The surface this antibody Fv covers on its target, a profilin from the fungal order Hypocreales, is built mostly from the N-terminal part of the chain: a short strand with an exposed tryptophan, the loops on either side, and the start of the following helix. The C-terminal helix and a terminal tyrosine border the patch. The effects on binding described here all come from computed evaluation of modelled structures, with nothing measured experimentally.

Target sequence: MSLVSTGHIAKGAIISAAGDSVWATSTDLQIKPEEMKAIAAIVNGDAAAKDKAFADGLFVGGERYVMARAEERSIYARSKRDGVAIAKTKQAIVIGLHGEAQVAGNASSTVESLADYLISQSY

Starting design: VH: EVQLVESGGGLVKPGGSLKLSCAASGFTSSIPLISWVRQSPEKRLEWVATIMLLIDQTYYPDSVKGRFTISRDNAKNTLYLQMSSLRSDDTAIYYCTRSDMPPFAMQYWGQGTILTVSS VL: DIVVTQSPKFMSTSAGDRVSITCKARQDILVNFNWYQQKPGQSPKLLIYRASNRHTGVPDRFTGSGSGTDFTLTISSVQSEDVADYFCQQNYYGTVTFGAGTKLELK

Predicted complex (target, then binder):
Amino acid sequence: MSLVSTGHIAKGAIISAAGDSVWATSTDLQIKPEEMKAIAAIVNGDAAAKDKAFADGLFVGGERYVMARAEERSIYARSKRDGVAIAKTKQAIVIGLHGEAQVAGNASSTVESLADYLISQSY
Amino acid sequence: EVQLVESGGGLVKPGGSLKLSCAASGFTSSIPLISWVRQSPEKRLEWVATIMLLIDQTYYPDSVKGRFTISRDNAKNTLYLQMSSLRSDDTAIYYCTRSDMPPFAMQYWGQGTILTVSS
Amino acid sequence: DIVVTQSPKFMSTSAGDRVSITCKARQDILVNFNWYQQKPGQSPKLLIYRASNRHTGVPDRFTGSGSGTDFTLTISSVQSEDVADYFCQQNYYGTVTFGAGTKLELK
């Protein structure tokens, strides 16, 4: 199973839970080091990082997304009809970007399902 | 215990094709990352292909993109490197490497199989 | 491709000496950096992963350090069994680049 092959995600990545390494990424997606750190801080419970993202936006691949939700292990953010869904596991953070051809709910479910799979494999 | 065994190396003329195999046994990981790395006669190491099986993603350096393809047989515990349009500078020992855990450093290396491209 | 420049190319030292091998990446790769040892007639073996973590069975005298663009492998007290070629490697964004290698010899 692949994030993109479901048709619900345009681009995807999996990074370390610490936000300091890339496990896998779509060849057309480059998440900057500072962007990975910000994502990791939010999903790891840093309240200041969460507040900053709600105030300033979340940046992924150089694009700005407006925070819509940040709860426990998950983030959803939007830029017009585009969006980014993020879910944390113990060792990883799954990131899925969708475009206007996709639906936010399906994109979020796809990202959460891969996160659940990684958890089931002790990641 | 765990083992990687490469095979299929040989002598090929320039422009030719060859398919290498990597047989894996004893591994239990559900998120393996497997690569092919070659070592030139001058001992330089060069990565030539990776497959990340969890998301079915492949990667190639520009030097072999379009000429080399990594693949696997669903029914076998075997990976392949299909090589075409071979050149003399493709002459090397080809290693199969595997990583079973993040951050996907190359934990396991086979013994290598030798490809010689010569007229 | 992310170019990684390794130095020195050759190193001749005495047993017990402290030595360092350096690698520099052209761009920030965080800690996506590894070190390998290859003894004569053998396949490479993993020494250090994620810049600073020793692989299982690697002696404490091997230390990896650095992040971003500058990485160092230090051997605090060289032993005769450390005679080998050493290679650094970046593995960022699903691409892999090795340094040119360092040959370590004893005097």

Numbering runs sequentially along each chain. Binder residues are always marked heavy or light, and unmarked residues belong to profilin. Each candidate is made from and compared with the working design, meaning the best so far, which is initially the starting design.

## Candidate 1

Heavy Phe104Arg replaces a CDR-H3 ring that rests on Trp23, and light Leu30Phe enlarges a CDR-L1 residue lying against Asp20 and Pro33. The pair is predicted to impair binding. Heavy Arg104 hydrogen-bonds to the Trp23 backbone in place of the packing, light Phe30 keeps only Pro33, and heavy Ser30 loses Gln121. A polar bond may be poor compensation for uncovering the tryptophan, though either edit could be responsible.

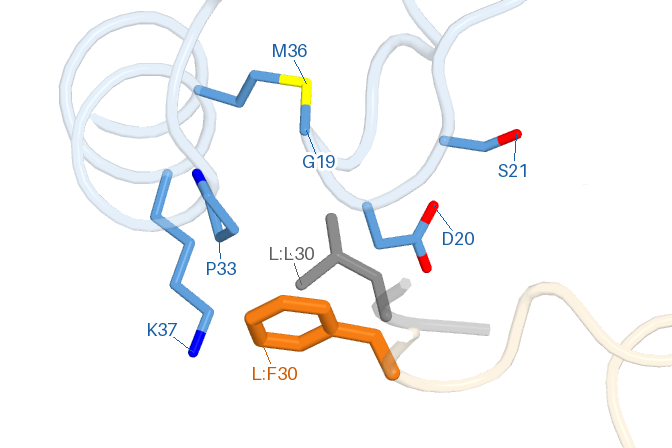
Light Leu30Phe near Asp20 and Pro33, with the old side chain in gray, the new one in orange and target residues in blue. Only one of the repeated predictions is pictured each time, with dashes for its possible hydrogen bonds; the text counts only contacts that most of the models share.

## Candidate 2

Heavy Asp100Phe alters a CDR-H3 residue that just grazes Tyr123, while light Leu30Ile reshapes the contact with Asp20 and Pro33. Predicted binding is impaired. The new ring gets no more purchase on Tyr123, and the isoleucine keeps both partners, so the local contacts explain little. Farther off, heavy Ser30 again parts from Gln121.

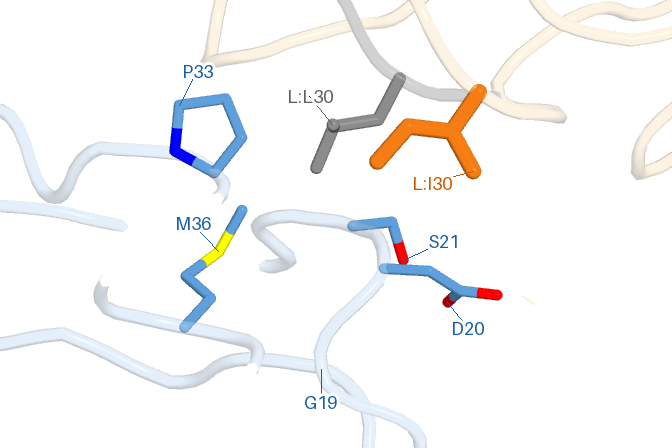
Light Leu30Ile beside profilin's Asp20, Ser21 and Pro33.

## Candidate 3

Light Leu30Arg puts a charge by Asp20 and Pro33. With it comes light Tyr93Thr in CDR-L3, where the tyrosine lies across Val22, Gln30 and Ile31 and hydrogen-bonds to the Ile31 backbone. Together they are predicted to impair binding severely. Both new side chains make only glancing contact, and the arginine forms no salt bridge with Asp20. Threonine is probably too short to span the tyrosine's site.

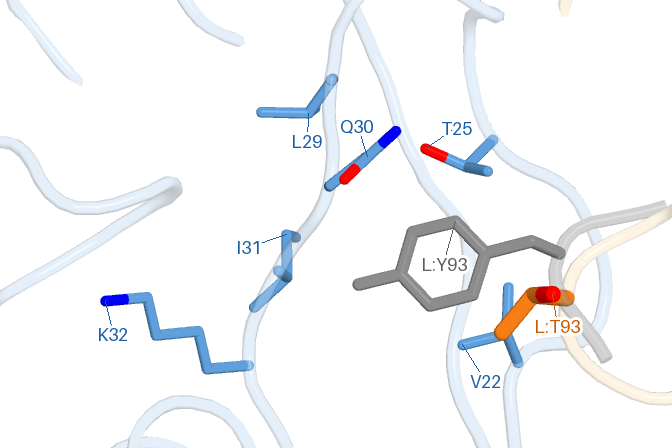
Light Tyr93Thr with Val22, Gln30 and Ile31 of the target.

## Candidate 4

Light Tyr92Phe removes the hydroxyl from a CDR-L3 ring touching Val22 and Met36, and light Thr95Gln changes a residue with no consistent target contact. This is predicted to improve binding greatly, and both edits enter the working design.

Light Phe92 keeps the same partners, and light Gln95 stays off the target. Elsewhere, heavy Leu54 gains Leu118, heavy Pro103 gains Ser21 and light Asp28 gains Pro33, while the salt bridge from light Arg50 to Asp20 disappears. A plain phenyl ring may suit the nonpolar patch because it has no hydroxyl to strip of water, but the glutamine could also help by adjusting the loop.

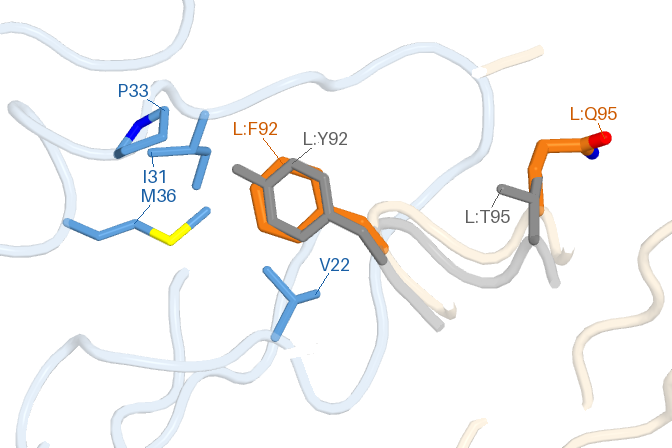
Light Tyr92Phe and light Thr95Gln, shown with Val22, Pro33 and Met36.

## Candidate 5

Heavy Ser30Asp replaces a CDR-H1 serine that hydrogen-bonds to Gln121, and light Asp28Pro replaces a CDR-L1 residue leaning on Pro33. The edits are predicted to impair binding. Heavy Asp30 only brushes Tyr117 and Gln121, and light Pro28 hardly reaches Pro33. Unlike serine, a charged aspartate side chain cannot donate a hydrogen bond, which may account for part of the loss.

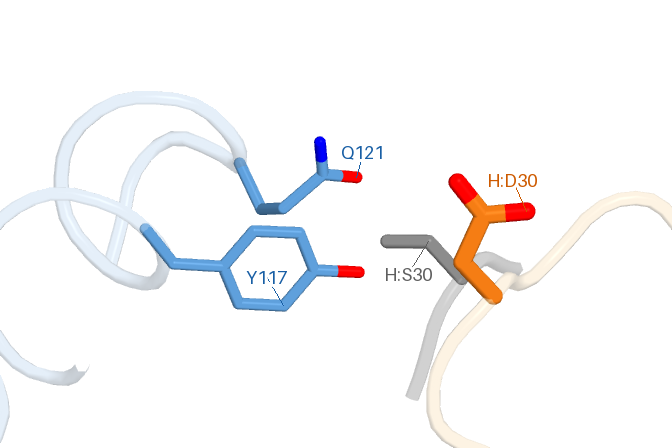
Heavy Ser30Asp next to profilin's Tyr117 and Gln121.

## Candidate 6

Heavy Ser30Asp, at the Gln121 contact, is now paired with light Tyr93Leu, whose tyrosine covers Thr25, Gln30 and Ile31. Here too the prediction is impaired binding. The leucine sits against Val22, Thr25 and Gln30, but the bond to the Ile31 backbone is gone, as is the serine's bond to Gln121. Nonpolar contact apparently does not make up for them.

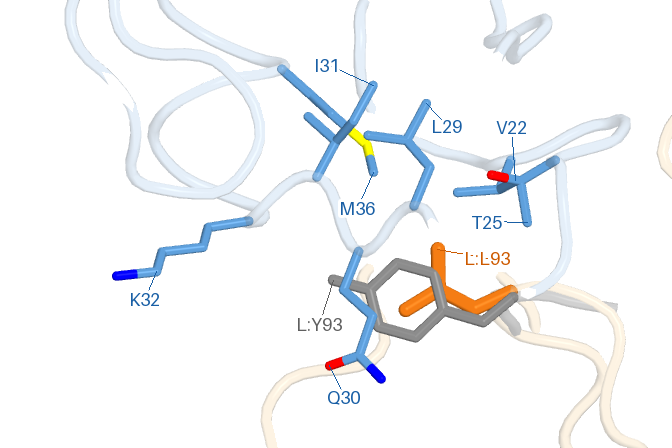
Light Tyr93Leu among Val22, Thr25, Gln30 and Ile31.

## Candidate 7

Heavy Leu53Met changes a CDR-H2 residue that skims Met1, and heavy Pro103Tyr changes a CDR-H3 proline resting on Ser21. The combination is predicted to impair binding sharply. The methionine stays peripheral, the tyrosine finds no stable partner, and heavy Leu54 leaves Tyr117 and Leu118. Proline restricts the backbone, so it may have been holding CDR-H3 in a shape that fits.

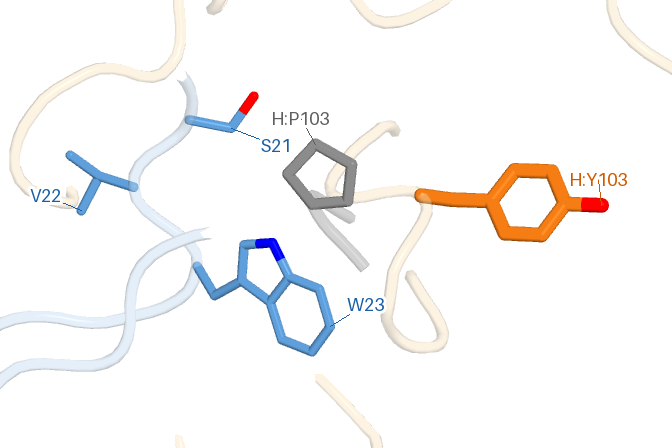
Heavy Pro103Tyr with the target's Ser21, Val22 and Trp23.

## Candidate 8

The same positions, by Met1 and Ser21 respectively, receive heavy Leu53Ser and heavy Pro103Val. Modelled binding is again greatly impaired. The serine just reaches Ser2, the valine has no lasting contact, and heavy Ile55 loses its backbone hydrogen bond to Ser2. That a small and a large replacement both disengage suggests a specific role for the proline, although heavy Leu53 changes both times too.

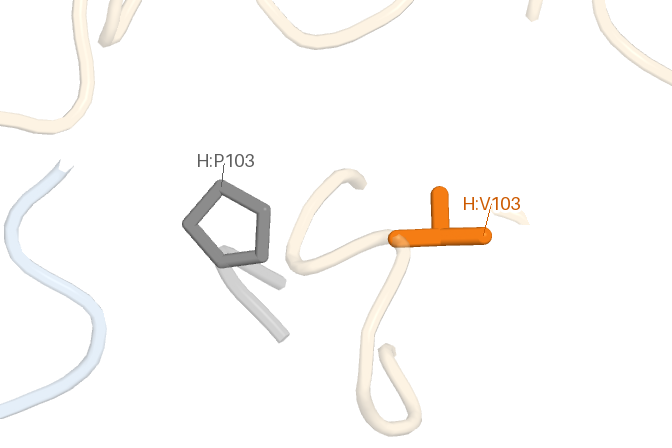
Heavy Pro103Val, with the old binder laid onto the new pose and no target residue near enough to draw.

## Candidate 9

Heavy Leu54Trp enlarges a CDR-H2 side chain nestled among Ile14, Tyr117 and Leu118. Light Asn32Lys replaces a CDR-L1 amide that touches Ser21 and Val22 and bonds to the Val22 backbone. These edits are predicted to impair binding substantially. The complex cannot be modelled reliably, so the new contacts are unknown. Crowding by the tryptophan and burial of the lysine's charge are both possibilities.

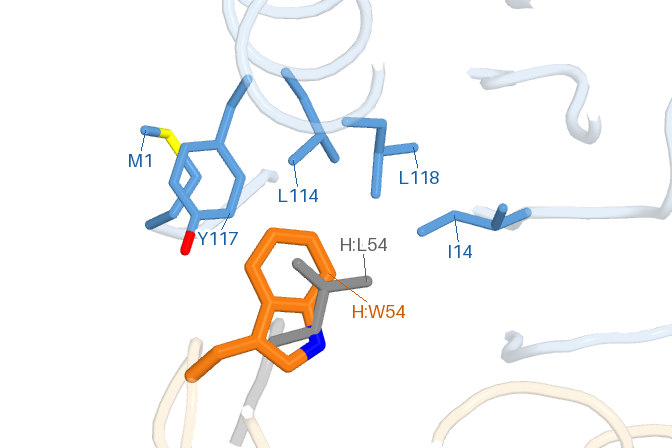
Heavy Leu54Trp laid onto the earlier design's pose, near Ile14, Tyr117 and Leu118.

## Candidate 10

Heavy Leu33Ala trims a CDR-H1 residue with no regular target contact, and heavy Met52Gln makes a CDR-H2 residue on Ala24 more polar. The pair is predicted to improve binding and is carried forward in the working design.

Heavy Gln52 still meets Ala24, but its neighbours rearrange. Heavy Leu54 trades Tyr117 and Leu118 for Trp23, heavy Ile55 gains Ile14, and heavy Ser30 adds a hydrogen bond to Tyr117. The edits may let CDR-H2 settle closer to the target's strands, though their contributions cannot be separated.

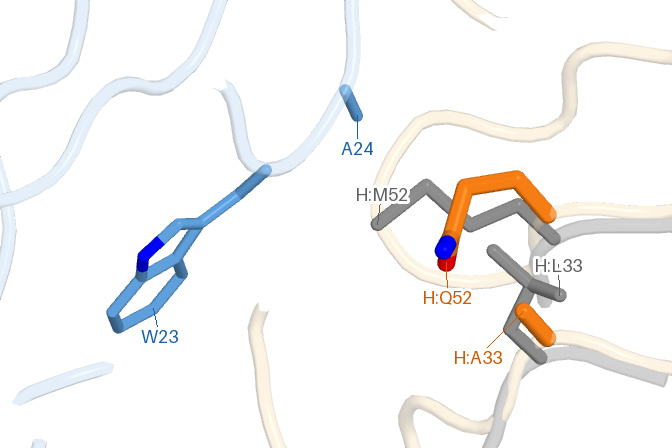
Heavy Met52Gln and heavy Leu33Ala, shown with Trp23 and Ala24.

## Candidate 11

Heavy Tyr59Leu replaces a CDR-H2 ring that lies on Thr25 and Thr27 and bonds to the Thr25 backbone. Light Asn32Ile replaces the amide bonded to the Val22 backbone. In the prediction, this impairs binding. The leucine retains only Thr27 and the isoleucine only Ser21. Neither side chain can hydrogen-bond, which is the likely cost, even though heavy Gln52 picks up the Thr25 backbone.

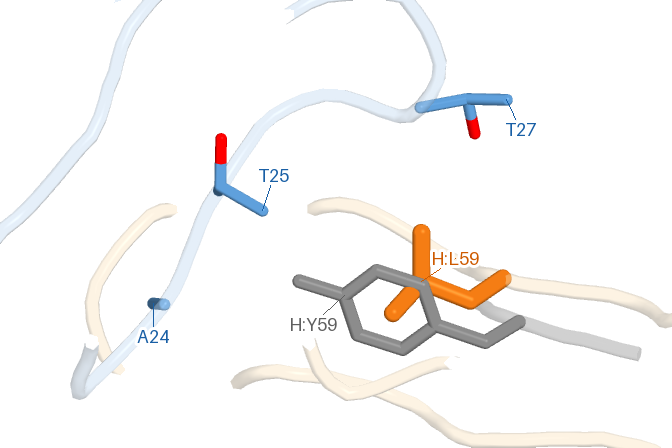
Heavy Tyr59Leu beside Ala24, Thr25 and Thr27.

## Candidate 12

Light Asn32Gln lengthens the amide at Ser21 and Val22, and light Tyr93Trp enlarges the ring over Val22, Thr25, Gln30 and Ile31. Predicted binding is essentially unchanged, so the working design stays. The tryptophan packs against just Gln30 and Ile31, but the hydrogen bonds to the Val22 and Ile31 backbones both survive. Preserving them may be why these replacements are tolerated.

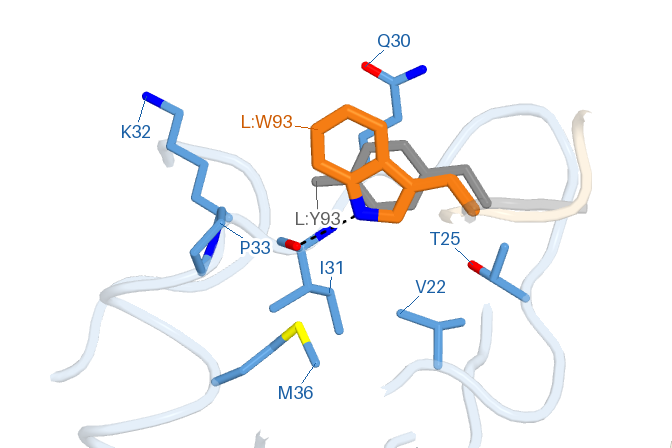
Light Tyr93Trp near profilin's Val22, Gln30 and Ile31.

## Candidate 13

Heavy Tyr59Ile alters the contact with Thr25 and Thr27, while heavy Pro102Ser replaces a CDR-H3 proline set against Trp23 and Tyr123. A large impairment of binding is predicted. The isoleucine holds only Thr27, and the serine has no steady partner. The tyrosine's contacts are lost much as in candidate 11, so the steeper drop plausibly reflects removing the proline from its aromatic neighbours.

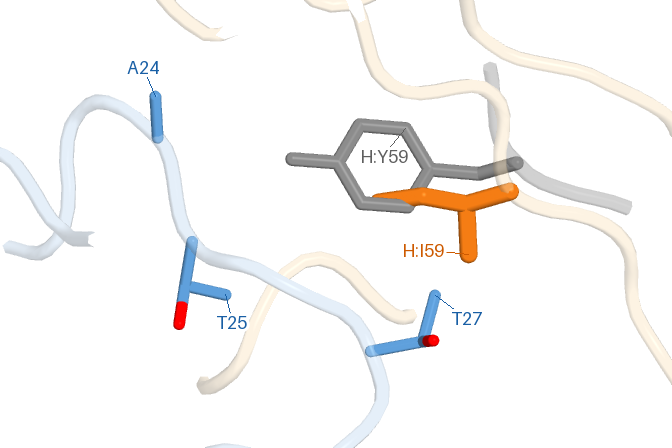
Heavy Tyr59Ile with Ala24, Thr25 and Thr27 of the target.

## Candidate 14

Light Leu30Val shortens the side chain on Asp20 and Pro33, and light Phe92His changes the ring on Val22, Pro33 and Met36. They are predicted to impair binding strongly. The valine only grazes Asp20, and the histidine makes no consistent contact. Shorter reach and greater polarity probably leave the nonpolar patch around Pro33 poorly covered.

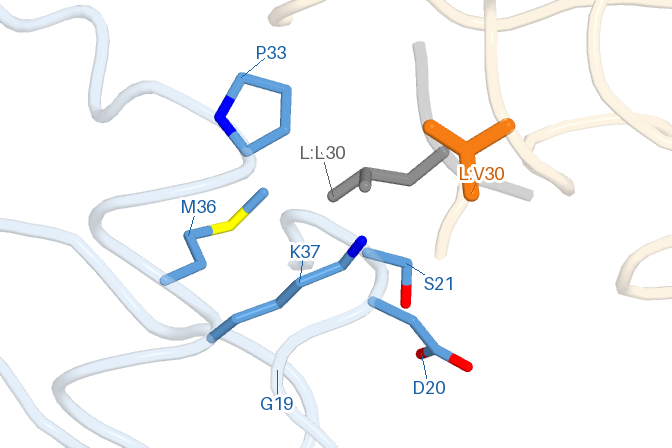
Light Leu30Val near Asp20, Pro33 and Met36.

## Candidate 15

Heavy Gln57Met changes a CDR-H2 residue touching Thr27. Light Val31Ile extends a CDR-L1 residue that rests on Asp20 and shares a backbone-to-backbone hydrogen bond with it. Computed binding stays about level, and neither edit is kept. The methionine shifts to Ser26, while the isoleucine preserves both Asp20 interactions, presumably because a main-chain bond depends little on the side chain.

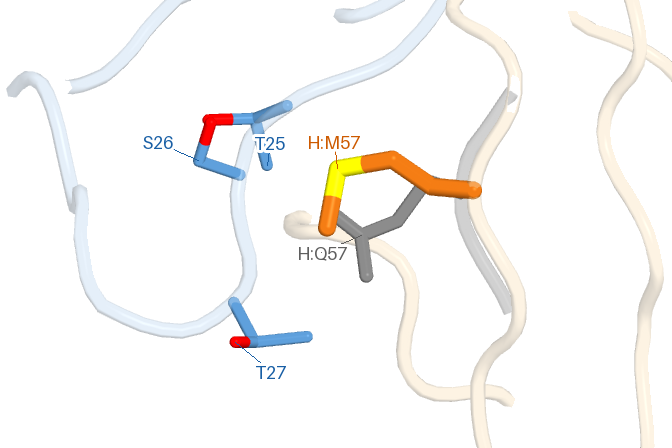
Heavy Gln57Met alongside Thr25, Ser26 and Thr27.

## Candidate 16

Heavy Asp56Lys reverses the charge of a CDR-H2 residue hydrogen-bonded to Ser2, and light Val31Leu varies the Asp20 contact. No appreciable change in binding is predicted, leaving the working design as it is. The lysine leans on Ser2 without the bond, and the leucine behaves like the valine. The Ser2 hydrogen bond seems to contribute little, perhaps because it lies near a flexible chain end.

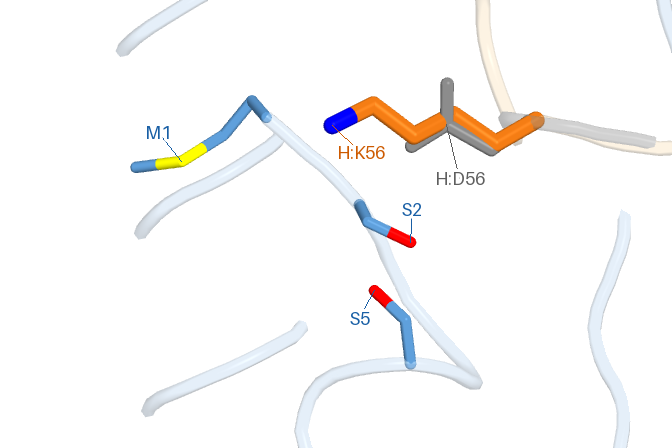
Heavy Asp56Lys by profilin's Met1, Ser2 and Ser5.

## Candidate 17

Heavy Ile31Lys replaces a CDR-H1 residue lying on Tyr123, and heavy Pro102Leu replaces the proline at Trp23 and Tyr123. The result is predicted to impair binding markedly. The leucine keeps both aromatic partners and adds a backbone hydrogen bond to Tyr123, but the lysine moves to Tyr117. The contacts gained in candidate 10 by heavy Ser30, heavy Leu54 and heavy Ile55 vanish, suggesting that the added charge or bulk displaces the neighbouring loops.

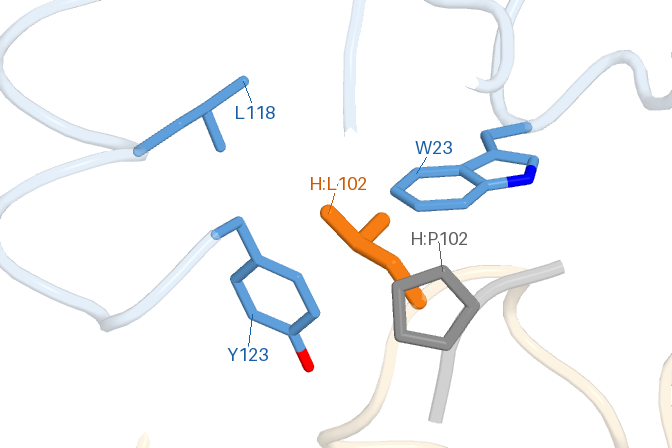
Heavy Pro102Leu with Trp23, Leu118 and Tyr123.

## What this target wants

The best design overall is candidate 10, carrying light Tyr92Phe, light Thr95Gln, heavy Leu33Ala and heavy Met52Gln. It is predicted to bind far better than the starting design, and its interface is modelled with confidence.

Final design: VH: EVQLVESGGGLVKPGGSLKLSCAASGFTSSIPAISWVRQSPEKRLEWVATIQLLIDQTYYPDSVKGRFTISRDNAKNTLYLQMSSLRSDDTAIYYCTRSDMPPFAMQYWGQGTILTVSS VL: DIVVTQSPKFMSTSAGDRVSITCKARQDILVNFNWYQQKPGQSPKLLIYRASNRHTGVPDRFTGSGSGTDFTLTISSVQSEDVADYFCQQNFYGQVTFGAGTKLELK

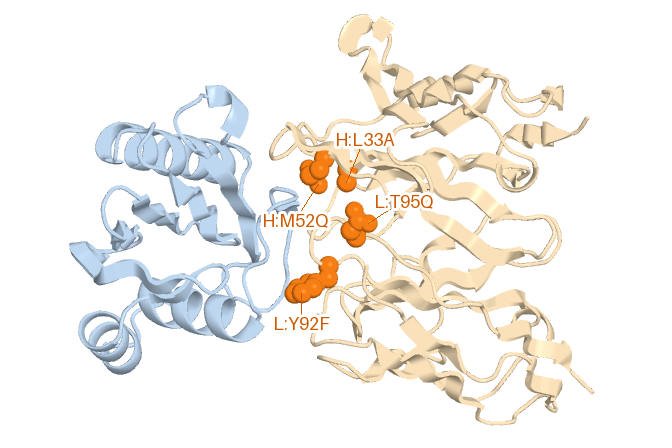
The whole final complex, with profilin in pale blue, the binder in pale orange and side chains that differ from the start as orange spheres.

The predictions favor nonpolar cover over two patches. Around Ile14, Trp23 and Tyr123, it comes from aliphatic heavy Ile31, heavy Leu54 and heavy Ile55, rigid heavy Pro102 and heavy Pro103, and aromatic heavy Phe104. Around Val22, Pro33 and Met36, it comes from light Leu30 and light Phe92.

They also favor side chains that hydrogen-bond to profilin's exposed backbone: heavy Tyr59 at Thr25, an amide at light position 32 for Val22, and tyrosine or tryptophan at light position 93 for Ile31. The small hydroxyl of heavy Ser30 ties in Tyr117 and Gln121. Heavy positions 56 and 57 look more permissive, and light position 31 accepts larger aliphatic residues.

Because the edits come in pairs, these preferences are inferences. With that limit, the predictions argue against replacing the CDR-H3 prolines, putting charged or polar groups on the nonpolar patches, and exchanging backbone-bonding side chains for aliphatic ones. They favor keeping those anchors and making modest edits in and beside them.